The surface covered by the binder lay mainly along two helices of the target, a plasmid stabilization system protein from Lachnospiraceae, and reached onto a neighbouring strand. It mixed aliphatic and aromatic side chains with charged ones, most of them acidic.

Target sequence: MDYKVILSDLAKRQLDDILFYIYATLDNEVAAARILEDAEYTIQKLAQIGGSLKICEEPELAEYGYRKMHFLSHRYLMLYTINGTCIHVDRIYHALEDYKNLPD

Starting minibinder, 79 residues: GARRLIRRLRRWKRRTDNKDVKLAAILLVKALREAPDSERAKSMARELLEAVESGEKPRETGRSVARRIFEFLIEVAAQ

Folding the sequences together gives this model.
């Protein structure tokens, strides 16, 4: 069974900001394209297997049922929850960011 | 079709000094490759091409155009 994957407005903005930073600030069109392709792949994998990944071990994330999936490159990750047959991607972080202390 | 639009977009990607037009072209090529039958992707490509080929700038800011195309790509991936 495939899940419907929904990105929050914040997650879309985070990804858009990542892409524009790489493209406009780092002047690296190839890397920007690769990250966008990796994001698309990760969304598709979430639809297929996101329901079988473990809830995060961090207490603050576990309390809210958060799970994570890294991009293929492992440079970024999607932080998400499951509600029925929908996966909600709440945030997209660089893998070295402190996503464990969510302000929400 | 989609292939003809892709060839025109790639030409403008190479020729333009406007980085926002260049990004929009990159994203549209990707959108057309991933959803070649999408009338929405084709319409966005025609709009950009008509604007750049007429010598006029797009009415939207180039970043706004690129963001709209980016959101289309995310919608396609999430289906």
């Amino acid at each position: 069974m495939d899940y419907k994957v929904i990105l929050s407005d914040l997650a879309k903005r985070q990804l858009d900001d990542i892409l524009f930073y790489i493209y406009a600030t780092l002047d690296n069109e190839v890397a920007a394209a690769r990250i966008l392709e990796d994001a698309e792949y990760t969304i598709q994998k979430l639809a297929q297997i996101g329901g079988s990944l473990k809830i995060c071990e961090e207490p603050e994330l576990a309390e809210y049922g958060y799970r994570k999936m890294h991009f293929l490159s492992h440079r970024y990750l999607m932080l998400y929850t499951i509600n029925g047959t929908c996966i909600h991607v709440d945030r997209i972080y660089h893998a070295l960011e402190d996503y464990k202390n969510l302000p929400d | 079709g989609a292939r003809r639009l892709i060839r025109r977009l790639r030409r403008w990607k190479r020729r333009t000094d406007n980085k926002d037009v260049k990004l929009a072209a990159i994203l549209l090529v990707k959108a057309l490759r991933e959803a070649p039958d999408s009338e929405r992707a084709k319409s966005m490509a025609r709009e950009l091409l008509e604007a750049v080929e007429s010598g006029e700038k797009p009415r939207e800011t180039g970043r706004s155009v690129a963001r709209r195309i980016f959101e289309f790509l995310i919608e396609v991936a999430a289906q």

The structures and binding effects described here were model predictions, and experiments might show something different.

The binder met the target chiefly through helices 2 and 4. On helix 2, Leu23 and Ile26 rested against target Tyr23, and Lys30 paired with target Glu40. On helix 4, Phe70 and Ile74 covered aliphatic residues, and Arg63 paired with target Asp17. Throughout, residues belong to the binder unless marked as the target's.

## Variant 1: positions 26 and 74

With Ile26 to Phe and Ile74 to Leu, the variant scored above the starting design. On helix 2, Phe26 kept the contacts with target Tyr23 and Glu29 and extended to target Ala32 and Ala33, whose small side chains plausibly left room for a ring. On helix 4, Leu74 traded packing against target Leu7 and Ile43 for lighter contact spread over target Leu7, Lys12, Leu15 and Ile43. Both changes were carried forward, their separate contributions unknown.

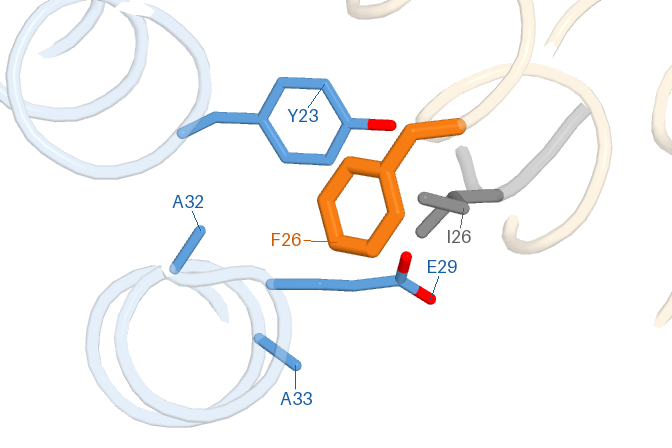
Ile26 to Phe, with the old side chain gray, the new one orange, and target Tyr23, Glu29, Ala32 and Ala33 blue. These views use one predicted model apiece and draw its polar contacts as dashes; a bond that most other predictions lack is treated as absent in the text.

## Variant 2: positions 22 and 27

Lys22 to Asn and Leu27 to Val, both on helix 2, had a negative predicted effect and were dropped. Asn22 lay against target Tyr23 as lysine had, and Val27 sat closer to target Leu36 than leucine had. These contacts did not explain the decline.

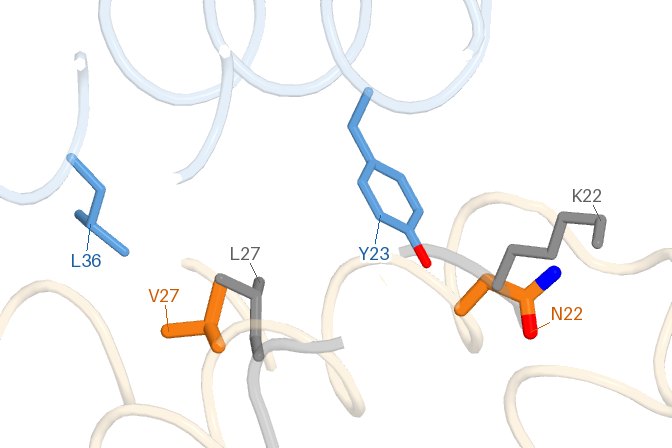
Lys22 to Asn and Leu27 to Val, with target Tyr23 and Leu36.

## Variant 3: positions 73 and 74

Combining Leu73 to Met with Leu74 to Arg gave a variant predicted to bind far worse than the running best. The helix 4 leucines had grazed a largely nonpolar patch including target Leu7, Leu36 and Ile43. Burying a charge there would probably be costly, but the variant could not be placed reliably on the target, so its contacts were unknown.

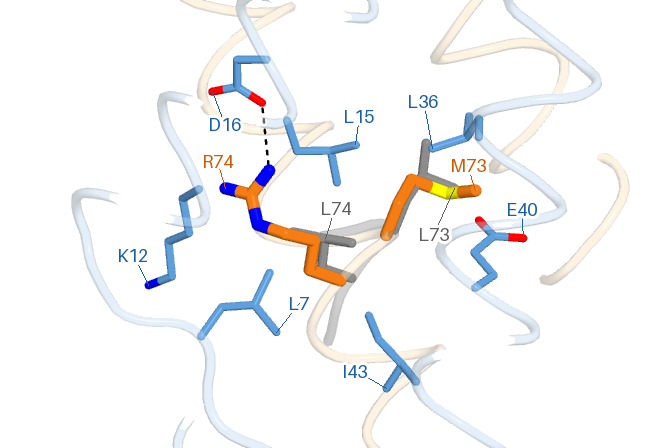
Leu73 to Met and Leu74 to Arg, with target Leu7, Leu15, Leu36, Glu40 and Ile43.

## Variant 4: position 70

The predicted effect of Phe70 to Thr was large and positive. The helix 4 phenylalanine had spanned target Lys12, Leu15, Asp16, Leu19 and Leu36, whereas threonine touched only target Leu15 and Asp16. Nearby, Leu74 settled against target Lys12 and Ile43, and Glu75 gained a salt bridge to target Lys12. Despite its extensive contacts, the ring may have kept the helix from seating well. This variant became the running best.

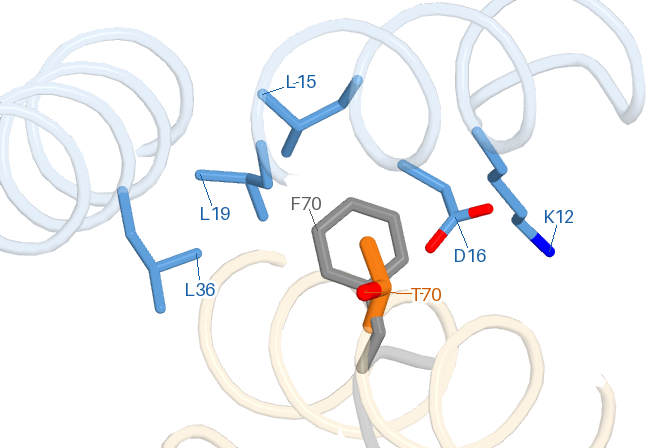
Phe70 to Thr, beside target Lys12, Leu15, Asp16, Leu19 and Leu36.

## Variant 5: positions 19 and 78

Lys19 to Tyr together with Ala78 to Glu scored below the running best. On helix 2, tyrosine replaced lysine's hydrogen bond to the backbone of target Ala24 with one to target Asp27. On helix 4, position 78 left target Val5 and hydrogen-bonded to the backbone of target Leu7, while Leu73 and Leu74 lost packing against target Leu36 and Ile43, respectively. The new polar contacts perhaps failed to repay that loss.

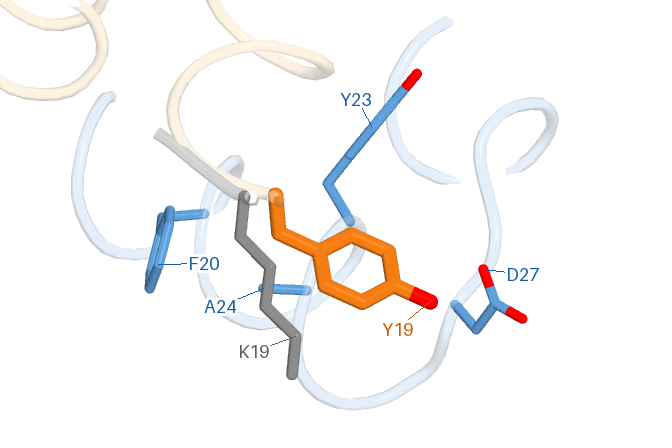
Lys19 to Tyr, with target Phe20, Tyr23, Ala24 and Asp27.

## Variant 6: positions 22 and 63

For Lys22 to Leu with Arg63 to Tyr, the predicted effect was strongly negative. Position 22 stayed against target Tyr23. Arg63, on helix 4, had by now paired with target Asp16, but tyrosine found no lasting partner. Removing positive charges opposite an acidic surface may have hurt, though neither change was isolated.

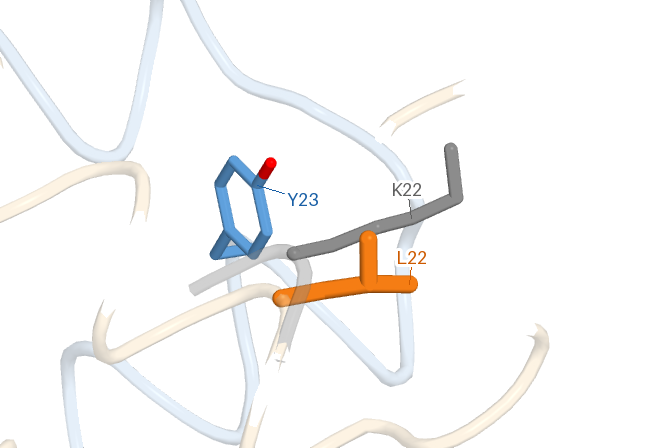
Lys22 to Leu, beside target Tyr23.

## Variant 7: positions 63 and 70

The variant carrying Arg63 to Lys and Thr70 to Tyr scored far below the running best. Lys63 did not keep the salt bridge to target Asp16. Tyr70 hydrogen-bonded to that aspartate and reached target Lys12 and Leu19, but Leu74 and Glu75 lost hold of target Lys12. This fitted the idea that a ring at position 70 interfered with its neighbours.

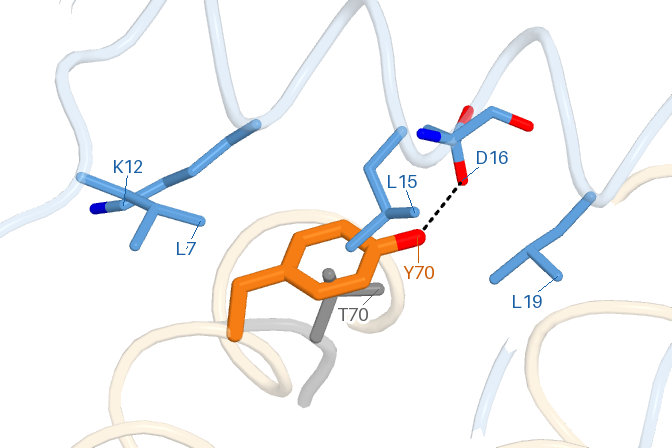
Thr70 to Tyr, with the old binder laid onto the new pose, near target Lys12, Leu15, Asp16 and Leu19.

## Variant 8: positions 71 and 75

After Glu71 to Ala and Glu75 to Asp, the design was predicted to bind better, and both changes were kept. These helix 4 positions retained their roles, with Ala71 touching target Lys12 and Asp75 forming a salt bridge to it. The contacts offered no explanation, although shedding a negative charge might suit an acidic target.

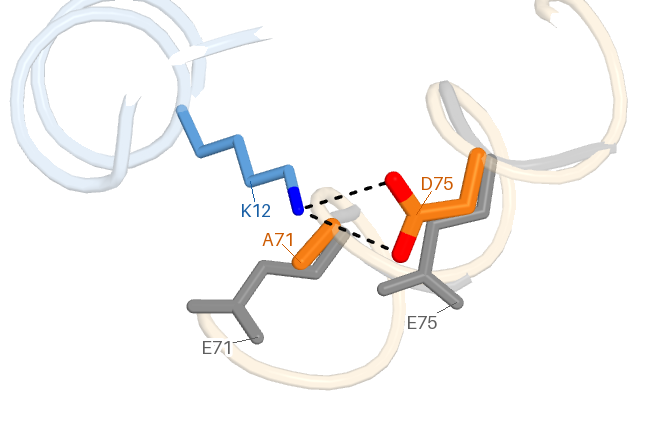
Glu71 to Ala and Glu75 to Asp, with target Lys12.

## Variant 9: positions 23 and 76

Leu23 to Tyr with Val76 to Ala scored above the running best and replaced it. On helix 2, the binder's Tyr23 preserved leucine's packing against target Leu19, Phe20 and Tyr23, and added hydrogen bonds to the side chain and backbone of target Asp16. Arg67 gained a salt bridge to target Asp17. Position 76 had no stable contact before or after, so a ring suiting the aromatic patch was a plausible but unproven cause.

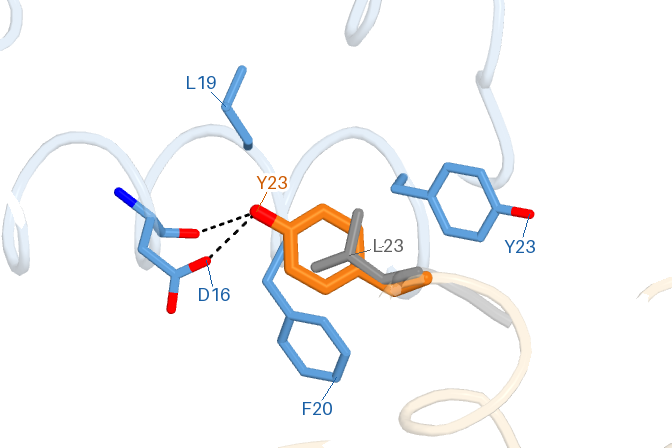
The binder's Leu23 to Tyr, with target Asp16, Leu19, Phe20 and Tyr23.

## Variant 10: positions 63 and 75

Arg63 to Tyr and Asp75 to Phe had a negative predicted effect. Arginine had paired with target Asp16 and Asp17, and aspartate with target Lys12. Neither ring engaged the target steadily, suggesting that helix 4 had given up charge complementarity with no packing in return.

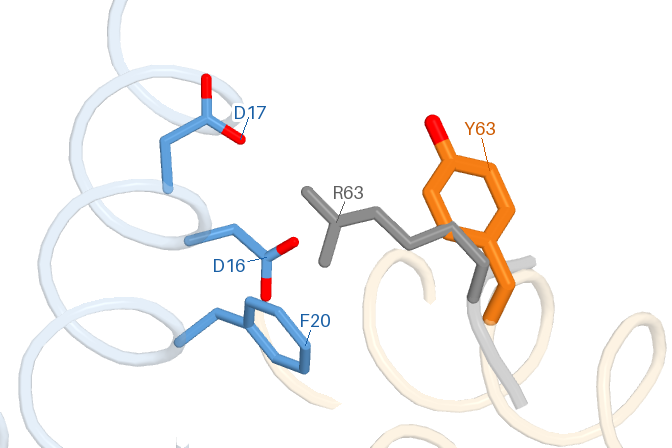
Arg63 to Tyr, near target Asp16, Asp17 and Phe20.

## Variant 11: position 19

Lys19 to Met scored about level with the running best and was not adopted. Methionine lost the hydrogen bond to the backbone of target Ala24 but lay against target Tyr23 and Ala24. Nonpolar contact may have made up the difference.

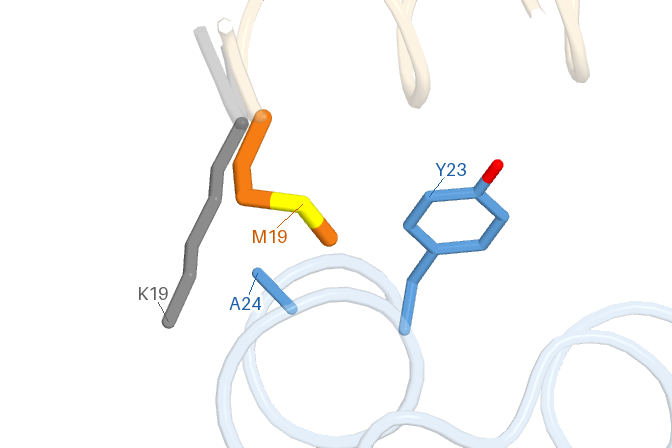
Lys19 to Met, beside target Tyr23 and Ala24.

## Variant 12: positions 73 and 74

With Leu73 to Trp and Leu74 to Trp, the design was predicted to bind far worse. Trp73 pressed against target Leu36 and Glu40, which leucine had only brushed, and hydrogen-bonded to the glutamate. Trp74 added target Leu36, Ala39 and Glu40 to leucine's partners. However, Lys30 lost its salt bridge to target Glu40, pairing with target Glu37 instead, and Asp20 left target Phe20. The added bulk probably shifted the wider interface.

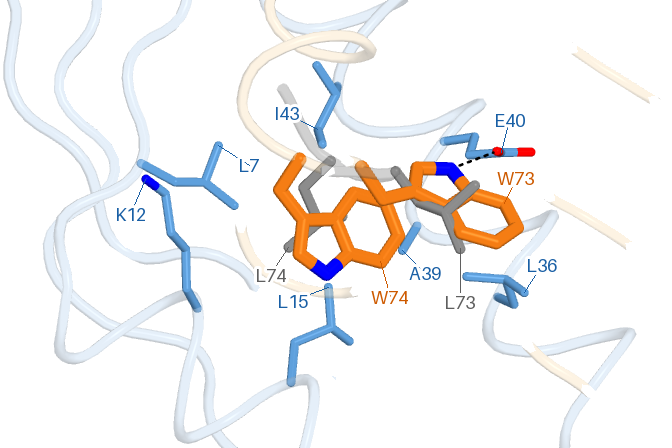
Leu73 to Trp and Leu74 to Trp, with target Leu7, Leu15, Leu36, Glu40 and Ile43.

## Variant 13: positions 26 and 63

The predicted effect of Phe26 to Met with Arg63 to Lys was roughly neutral, so the running best stood. Met26 held target Tyr23 and Glu29 but not the neighbouring alanines, and Lys63 lost arginine's pairing with target Asp16 and Asp17. A positive charge at position 63 may therefore have mattered more than fixed salt bridges.

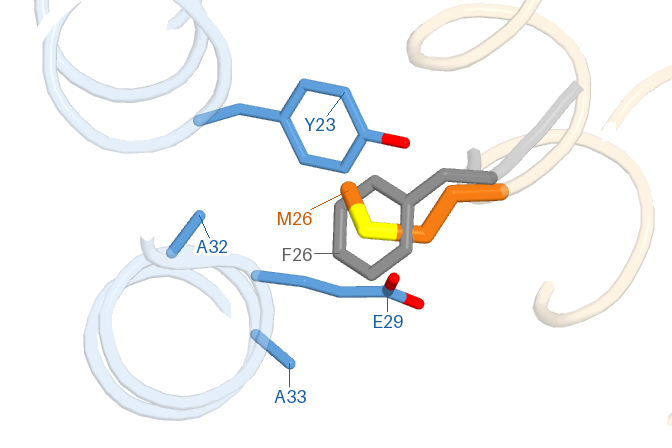
Phe26 to Met, with target Tyr23, Glu29, Ala32 and Ala33.

## Variant 14: positions 3 and 26

Arg3 to Glu with Phe26 to Met was predicted to bind about as well as the running best, and neither change was kept. Position 3, on helix 1, had no steady partner with either charge. Met26 again let go of target Ala32 and Ala33, suggesting that those contacts were dispensable in this design.

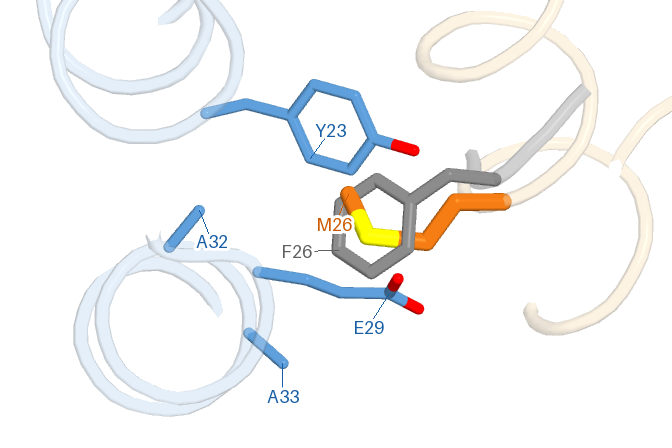
Phe26 to Met, near target Tyr23, Glu29, Ala32 and Ala33.

## Variant 15: positions 63 and 74

Pairing Arg63 to Glu with Leu74 to Trp had a large negative predicted effect. Positions 63 and 67 lost their salt bridges to target Asp16 and Asp17, which would be expected to repel a glutamate. Trp74 left target Leu7 and reached target Leu19, Ala39 and Glu40. Charge reversal, crowding or both could have been responsible.

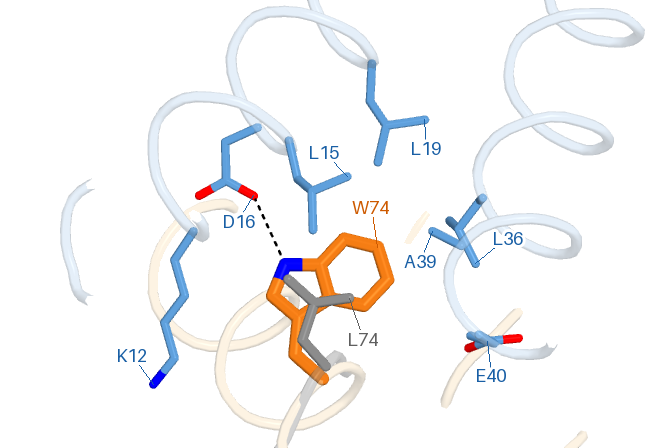
Leu74 to Trp, with target Lys12, Leu15, Leu19, Ala39 and Glu40.

## Variant 16: position 71

Ala71 to Tyr scored below the running best. Tyrosine touched target Lys12 just as alanine had, while Leu74 lost contact with target Leu7. The larger side chain apparently disturbed packing one helical turn away.

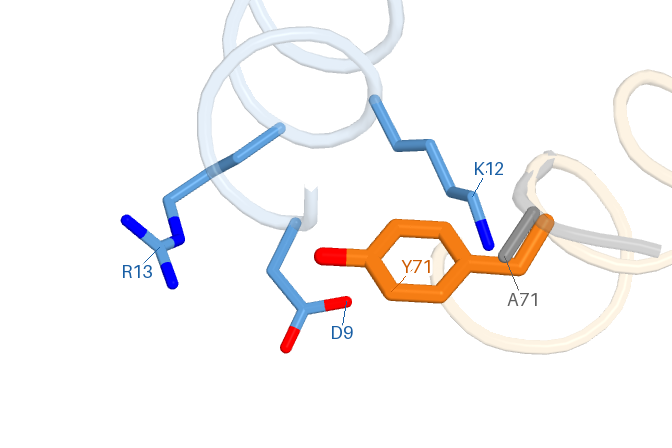
Ala71 to Tyr, beside target Asp9, Lys12 and Arg13.

## Variant 17: positions 34 and 74

Glu34 to Gln and Leu74 to Tyr yielded a variant predicted to bind far worse. On helix 2, Gln34 removed a like charge near target Glu40, which should ordinarily help. Tyr74 left target Leu7 and Lys12, moved toward target Ala39 and Glu40, and hydrogen-bonded to the backbone of target Leu36. A poorly fitting ring seemed the likelier cause, though it was not tested alone.

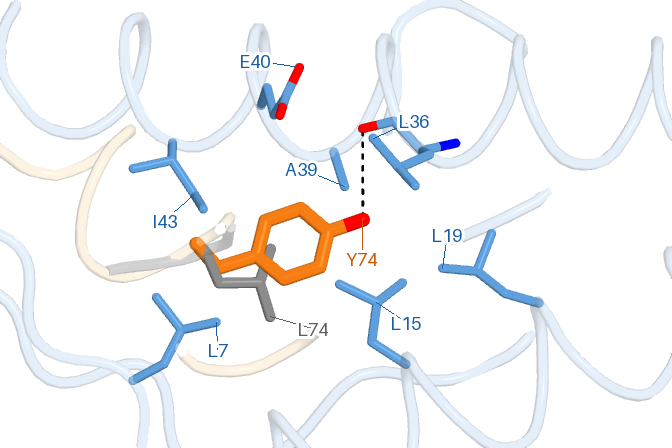
Leu74 to Tyr, with target Leu7, Leu15, Leu36, Ala39, Glu40 and Ile43.

## Variant 18: positions 23 and 67

The binder's Tyr23 to Phe and Arg67 to His together scored about the same as the running best and were not retained. Phe23 still covered target Leu19, Phe20 and Tyr23 but lacked the hydroxyl that had bonded to target Asp16. On helix 4, His67 stayed against target Arg13 without arginine's backbone hydrogen bond or salt bridges. Those polar contacts seemed to add little, perhaps because water competed for them.

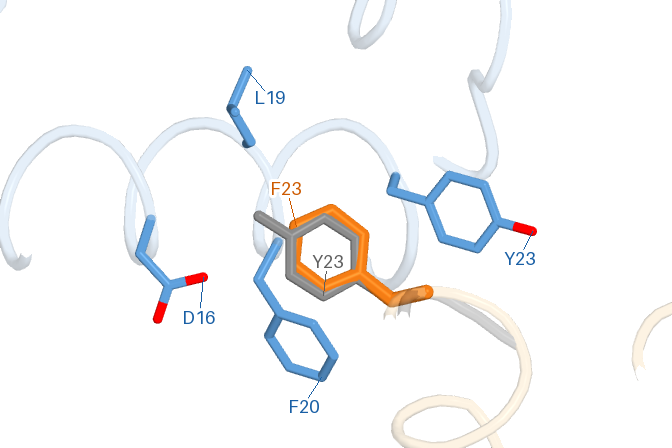
The binder's Tyr23 to Phe, with target Asp16, Leu19, Phe20 and Tyr23.

## The resulting design

The best design overall was variant 9, predicted to bind far better than the start and modelled with a confident interface. It carried Leu23 to Tyr, Ile26 to Phe, Phe70 to Thr, Glu71 to Ala, Ile74 to Leu, Glu75 to Asp and Val76 to Ala.

Final sequence: GARRLIRRLRRWKRRTDNKDVKYAAFLLVKALREAPDSERAKSMARELLEAVESGEKPRETGRSVARRITAFLLDAAAQ

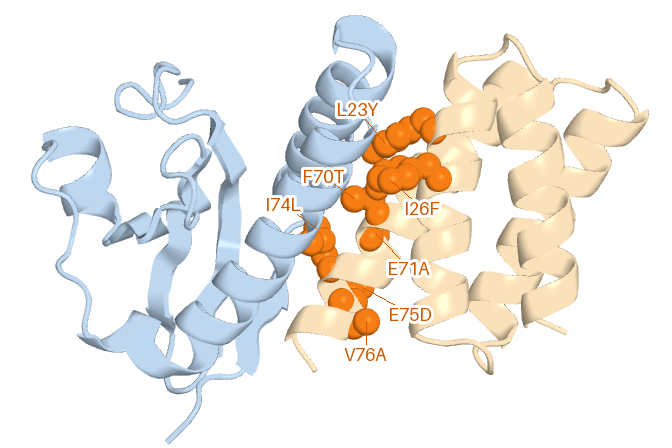
The final complex, with the target pale blue, the binder pale orange, and side chains that differ from the start as orange spheres.

On helix 2, the predictions favored an aromatic residue at position 23 against target Leu19, Phe20 and Tyr23, and phenylalanine or methionine at position 26. On helix 4, they favored small side chains at positions 70 and 71, and leucine at position 74 among target Leu7, Leu15 and Ile43. Around this packing, the preferred design kept complementary charges: a basic residue at position 63 near target Asp16 and Asp17, Asp75 opposite target Lys12, and the unvaried Lys13 and Lys30 opposite target Glu29 and Glu40.

The predictions argued against rings at positions 70 and 71 and, on the evidence of paired changes, against arginine or large aromatics at position 74 and loss of the positive charge at position 63. Along helix 4, they preferred side chains compact enough to leave their neighbours seated, even when larger ones touched more of the target.